Tuning an antibody against an archaeal ferredoxin

A glutamate in a surface loop, with an aspartate next door, gave this site on an archaeal 4Fe-4S ferredoxin a distinctly acidic corner. The binder was an antibody Fv, with residues numbered sequentially along each chain. All structures and binding effects here were predicted by computer, and none was measured in a laboratory.

Target: MELMSTNAKGKNIKGKKLLLYGSCLDENPQYLGGFEDYTKLSFCPEKEHINMAFYKLIAMMSVAEELVVITTDGSPHCVQMHYIAEDVLKYSERKFPLRHFVVQNGKMVEVSAEDVKLSRYLSKIKKLRGST

Starting design: VH: EVQLVESGGGLVQPGGSLRLSCAASGFTLSKYDMHWVRQAPGKGLEWVAYISSSGKYTYYADSVKGRFTISADTSKNTAYLQMNSLRAEDTAVYYCARYGYEDPSTENYYYAADYWGQGTLVTVSS VL: DIQMTQSPSSLSASVGDRVTITCRASQSILNYLAWYQQKPGKAPKLLIYSASRLQSGVPSRFSGSRSGTDFTLTISSLQPEDFATYYCQQVMNHPLTFGQGTKVEIK

Folding the sequences together gives this model.
């Protein structure tokens, strides 16, 4: 179901585990299959404002159990979904489990909150490449 | 009734080529991922290649990359495996299988090979 | 690549026995694990998907479970038609690797 058209406190959200995914994965549903019994919420950052997703998720995570975010790696729009999910956790009164996954070259890889944060800082990435 | 039928296997010399076909019936090929899996005589299953339901994504095992090409023709509801530069170690029964499942009652999506063809034997020997 | 280490490679059992087969993944694959049964001269048949879900038409004596990267297929009471080779497959990352197989034989 689409994130922006879903009732934030309806029966599909309250007490449920949520999977937020970039709509680019609609052509690769393989990566959605490992999250049985999650409410699957699609979002297209190219069509919808990311700030609208933030407010919707704040409301949802007031009543939902946990959040998982999956995107296609290397998409400059989709990476923002990981950023707003971290902000939702930061500004929510309830703390909840938050996990991040990216898909690239037929592989689904879990990434940490630290990896998500690092991706915002090109100078730190340059330093890491030089120190390997 | 969902059915997958492989054809095109046979005896070929090293360096030769074959094209395997996987004819699907009882479902629309464009709604499922299609995979080829092979089994050498007396050995286990080995994953070979995959094409996504849209045809946009393909992947190959390292042992066949550059020599094998997977494709699909949705107008014929058929998947293909073009095998070039065949080697003795390619001798196997080749299965096609469909992957993917959406449970319409729960909207859950599951990924596994729920239907397989009967297999077609490819023998590579001089 | 994700390695799937399946054990045992073979076992002998009698009708009515409880049989347990394990697969270990070399890294986390969540519940992206399927179990297949294969009889001689036949194509594989799906038994279990998503680590623990029973495929339609498969007898309830088959079950699957997960603990971390360890996956178990259990046959609660072995029947004559269950003598076959069993394979696990991880379906998270390409290449979608299989375990080496477990042959279940009549004791």

That acidic pair was Glu36 and Asp37, and the site also took in the target's Glu27 to Phe35 and Asn105 to Met108. Antibody residues are labelled heavy or light, and all others belong to the target. Each step was compared with the template, the best design so far.

The first step put asparagine in place of heavy Tyr111 and glutamate in place of light Asn93. Computed binding went down sharply. Heavy Tyr111 had rested against Gln30, while light Asn93 had touched Lys107 and hydrogen-bonded to the Met108 backbone. The variant could not be docked reliably, and either change could have been responsible.

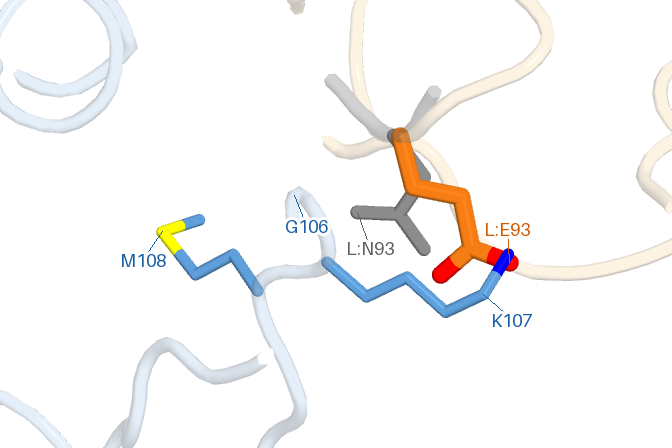
Glutamate in place of light Asn93, overlaid on the earlier pose near Lys107 and Met108, with the old side chain gray, the new one orange and target residues blue. In every panel, a dashed line is a polar contact in that particular model; the text counts only contacts that most of the models share.

Tyrosine in place of light Arg53 was predicted to diminish binding greatly. The arginine, in CDR-L2, had formed salt bridges with Glu36 and Asp37. No dependable pose emerged, but a neutral ring presumably could not replace that charge pairing.

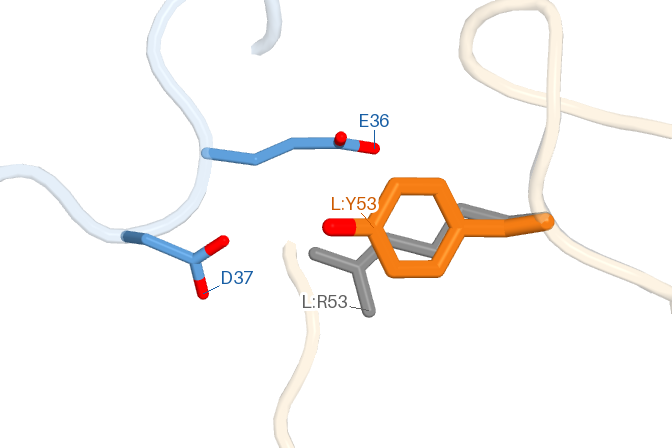
Tyrosine in place of light Arg53, overlaid on the earlier pose beside Glu36 and Asp37.

With phenylalanine in place of light Tyr32, computed binding went far down. This CDR-L1 tyrosine had lain against Tyr31, Gly33, Gly34 and Met108, hydrogen-bonding to the backbone at Tyr31 and Gly34. Only a hydroxyl was removed, but the new pose was too uncertain to show why that mattered here.

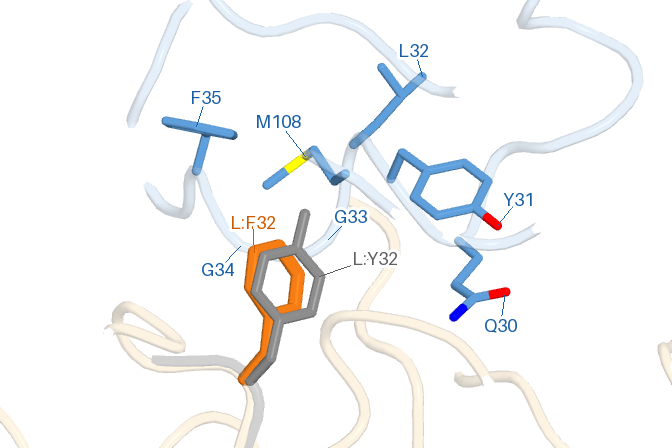
Phenylalanine in place of light Tyr32, overlaid on the earlier pose near Tyr31, Gly34 and Met108.

Next came glycine in place of light Tyr32, and computed binding went down steeply, again without a trustworthy pose. Glycine had no side chain for either packing or hydrogen bonding, which probably left this patch uncovered.

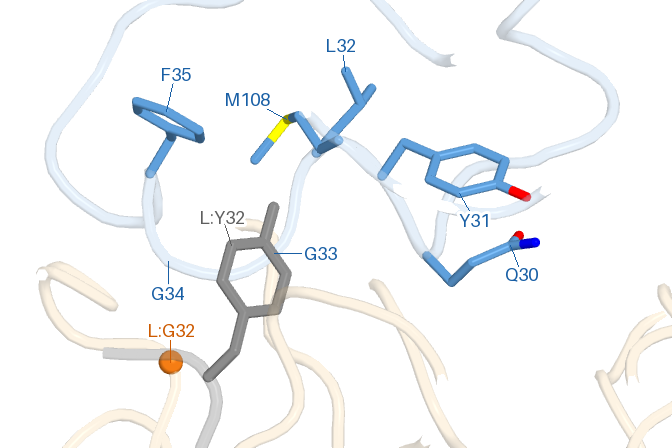
Glycine in place of light Tyr32, facing Tyr31, Gly33, Gly34 and Met108.

Alanine in place of heavy Tyr111 was predicted to diminish binding severely. The complex could not be modelled with confidence, though a methyl group was probably too small to stand in for the CDR-H3 ring against Gln30.

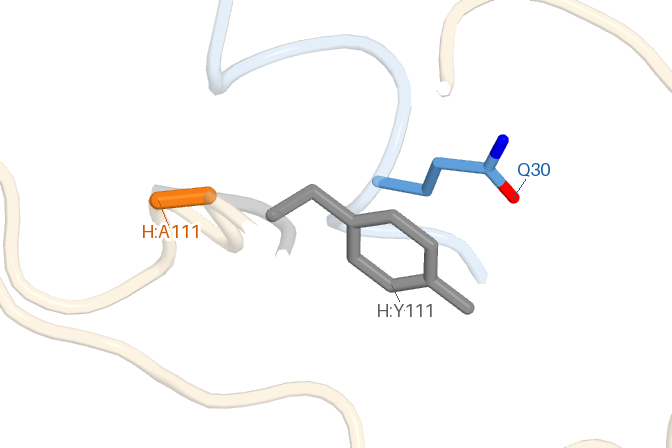
Alanine in place of heavy Tyr111, overlaid on the earlier pose at Gln30.

The following step paired glycine in place of heavy Tyr109 with lysine in place of light Arg53. Computed binding went down a long way, and no clear pose remained. Lysine kept the positive charge, whereas glycine removed a ring that had leaned on Pro29 and may have loosened CDR-H3. Their effects could not be separated.

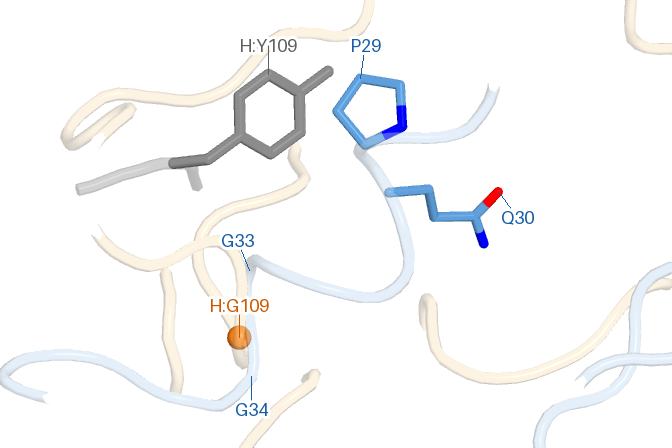
Glycine in place of heavy Tyr109, overlaid on the earlier pose near Pro29 and Gln30.

Glutamate in place of light Val91 sent computed binding sharply down. The valine, in CDR-L3, had hydrogen-bonded to Gln30 through its backbone, which glutamate could also do in principle. With the pose unresolved, the contacts offered no explanation, although a charge may have fitted poorly among the antibody's own loops.

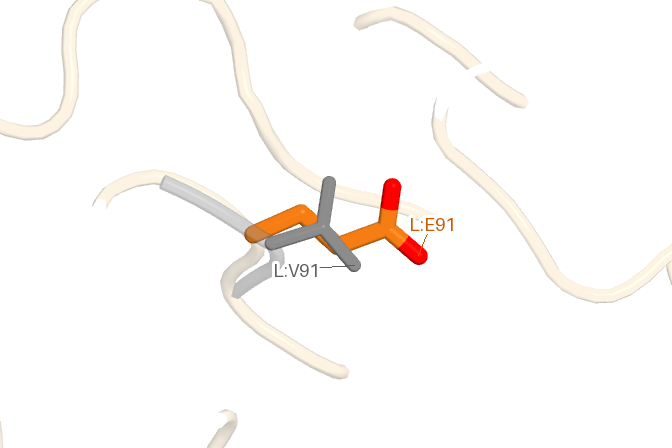
Glutamate in place of light Val91, overlaid on the earlier pose, with no target residue close enough to draw.

Arginine in place of heavy Ser54, together with asparagine in place of light Tyr32, was predicted to boost binding. The serine had only grazed Glu27, and the arginine found no lasting partner. The asparagine kept a hydrogen bond to the Gly34 backbone but gave up the ring's packing. These contacts did not explain the gain, and neither change could be credited alone. Both entered the template.

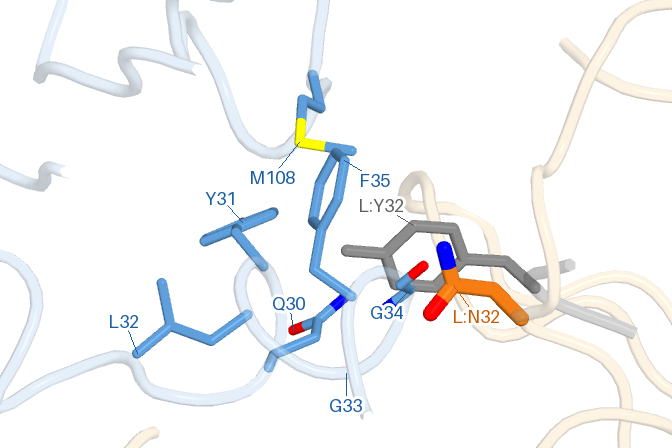
Asparagine in place of light Tyr32, near Tyr31, Gly34 and Met108.

With arginine in place of light Tyr49, computed binding went up. This framework position had made no consistent contact, but arginine reached Glu36, lying against it and forming a salt bridge. A second positive charge by the acidic pair was the likely benefit, and heavy Arg54 also settled against Glu27. The change was carried forward.

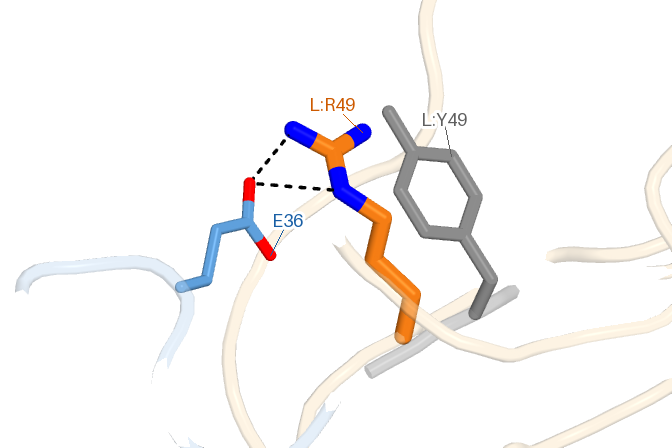
Arginine in place of light Tyr49, beside Glu36.

Tyrosine in place of light Asn93 was predicted to diminish binding heavily. No convincing pose was found. The larger ring may have been unable to reproduce the asparagine's fit against Lys107 and its hydrogen bond to the Met108 backbone.

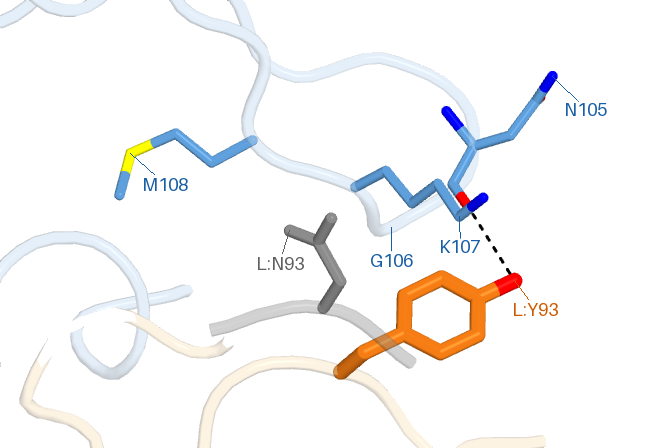
Tyrosine in place of light Asn93, near Gly106, Lys107 and Met108.

Phenylalanine in place of heavy Tyr111 left computed binding about level. The ring still sat on Gln30. Nearby CDR-H3 residues picked up contacts with Pro29, Asp37 and Lys40, while light Arg49 lost its packing on Glu36. Set beside the alanine result, this suggested that the ring mattered more than its hydroxyl. The template kept tyrosine.

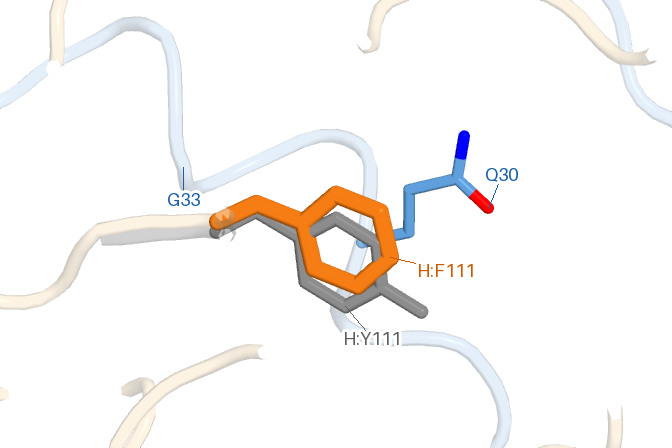
Phenylalanine in place of heavy Tyr111, near Gln30 and Gly33.

Another step combined arginine in place of heavy Lys56 with lysine in place of light Arg53, and computed binding hardly moved. Both residues at heavy 56 merely brushed Glu27. Light Arg53, which in this template paired only with Glu36, gave way to a lysine paired with Asp37. Keeping a positive charge there seemed sufficient, but neither change was adopted.

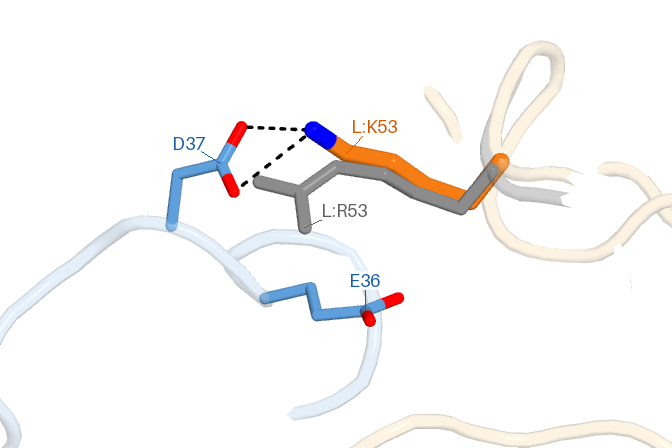
Lysine in place of light Arg53, beside Glu36 and Asp37.

Glutamate in place of heavy Tyr59, along with tyrosine in place of heavy Glu107, drove computed binding far down. Heavy Tyr59 in CDR-H2 had covered Asn105 and Gly106 and hydrogen-bonded to the Gly106 backbone, whereas glutamate scarcely reached them. Heavy 107 touched Met1 both before and after. The lost contacts pointed toward heavy 59, though that change was never tested alone.

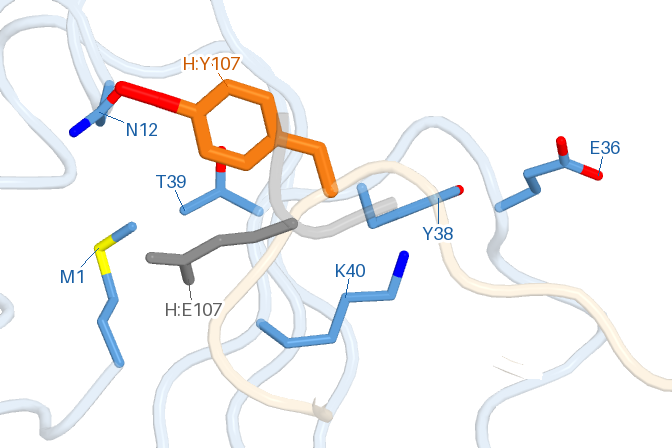
Tyrosine in place of heavy Glu107, with the old binder overlaid on the new pose, near Met1, Tyr38 and Lys40.

Threonine in place of heavy Ser53 and tyrosine in place of light Arg53 were together predicted to diminish binding. Threonine turned a glancing contact into a hydrogen bond with the Glu27 backbone, but heavy Tyr50 lost its bond to Asn28. The new tyrosine lay against Glu36 without a salt bridge. Light Arg49 may have cushioned the loss of charge, since the drop was milder than with that tyrosine earlier.

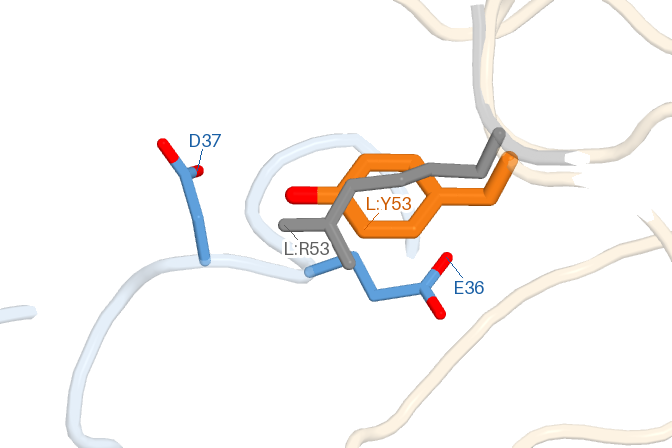
Tyrosine in place of light Arg53, next to Glu36 and Asp37.

Phenylalanine in place of light Asn32 was predicted to boost binding. It traded one hydrogen bond for broad packing on Tyr31, Gly33, Gly34, Phe35 and Met108, plausibly because glycines let a flat ring lie close to the backbone. Light Arg53 regained Asp37 and CDR-H3 added contacts with Pro29 and Lys40, while heavy Arg54 left Glu27. This became the template. Phenylalanine had fared badly here in the starting design, so the two arginines added since may have steadied the pose enough to accommodate it.

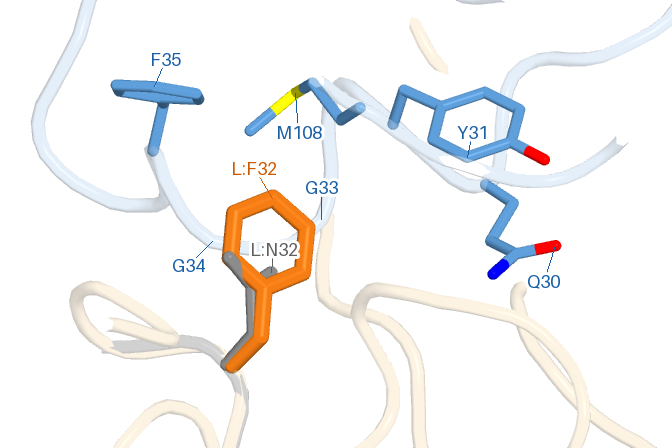
Phenylalanine in place of light Asn32, near Tyr31, Gly33, Gly34, Phe35 and Met108.

With leucine in place of light Phe32, computed binding went down sharply. Leucine touched only Gly33 and Gly34. Light Asn31 gained contacts with Gly34, but light Leu30 lost Phe35, and light Ser50 lost its bond to Gly33 and its packing on Glu36. Leucine apparently offered neither a ring's coverage nor asparagine's hydrogen bonding.

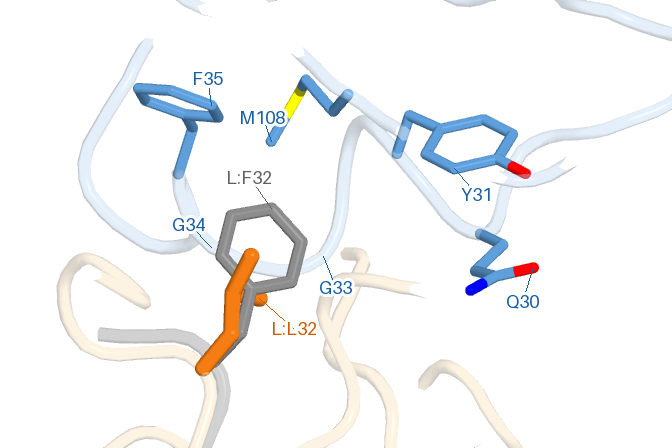
Leucine in place of light Phe32, near Gly33, Gly34 and Met108.

The best design overall carried heavy Arg54, light Arg49 and light Phe32. Its computed binding was far above that of the start, and its interface was modelled with confidence.

Final design: VH: EVQLVESGGGLVQPGGSLRLSCAASGFTLSKYDMHWVRQAPGKGLEWVAYISSRGKYTYYADSVKGRFTISADTSKNTAYLQMNSLRAEDTAVYYCARYGYEDPSTENYYYAADYWGQGTLVTVSS VL: DIQMTQSPSSLSASVGDRVTITCRASQSILNFLAWYQQKPGKAPKLLIRSASRLQSGVPSRFSGSRSGTDFTLTISSLQPEDFATYYCQQVMNHPLTFGQGTKVEIK

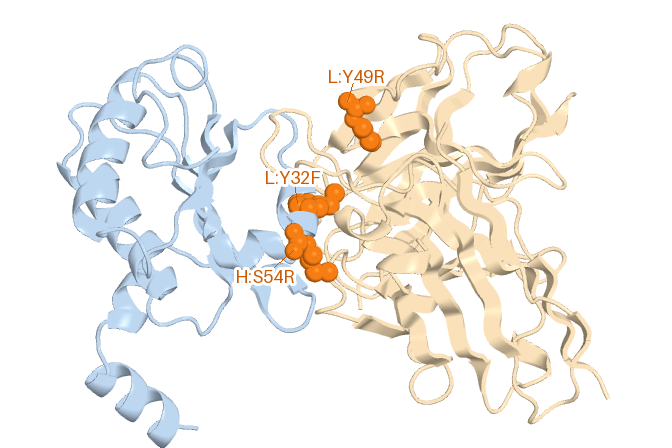
The whole final complex, with the target pale blue, the antibody pale orange and side chains that differ from the start as orange spheres.

For this target, the predictions favored positive charge facing Glu36 and Asp37, with arginine at light 49 and arginine or perhaps lysine at light 53. They favored an aromatic ring at light 32 over the glycine-rich patch, though phenylalanine helped only with the added arginines present, and asparagine was also workable. Gln30 was best met by tyrosine or phenylalanine at heavy 111, and light 91 and 93 did best left as valine and asparagine. Less certainly, the predictions supported keeping heavy Tyr59 on Asn105 and Gly106 and heavy Tyr109 on Pro29, while the contribution of heavy Arg54 remained unclear. They argued against glycine or leucine at light 32, tyrosine at light 53 or 93, glutamate at light 91 and a small side chain at heavy 111.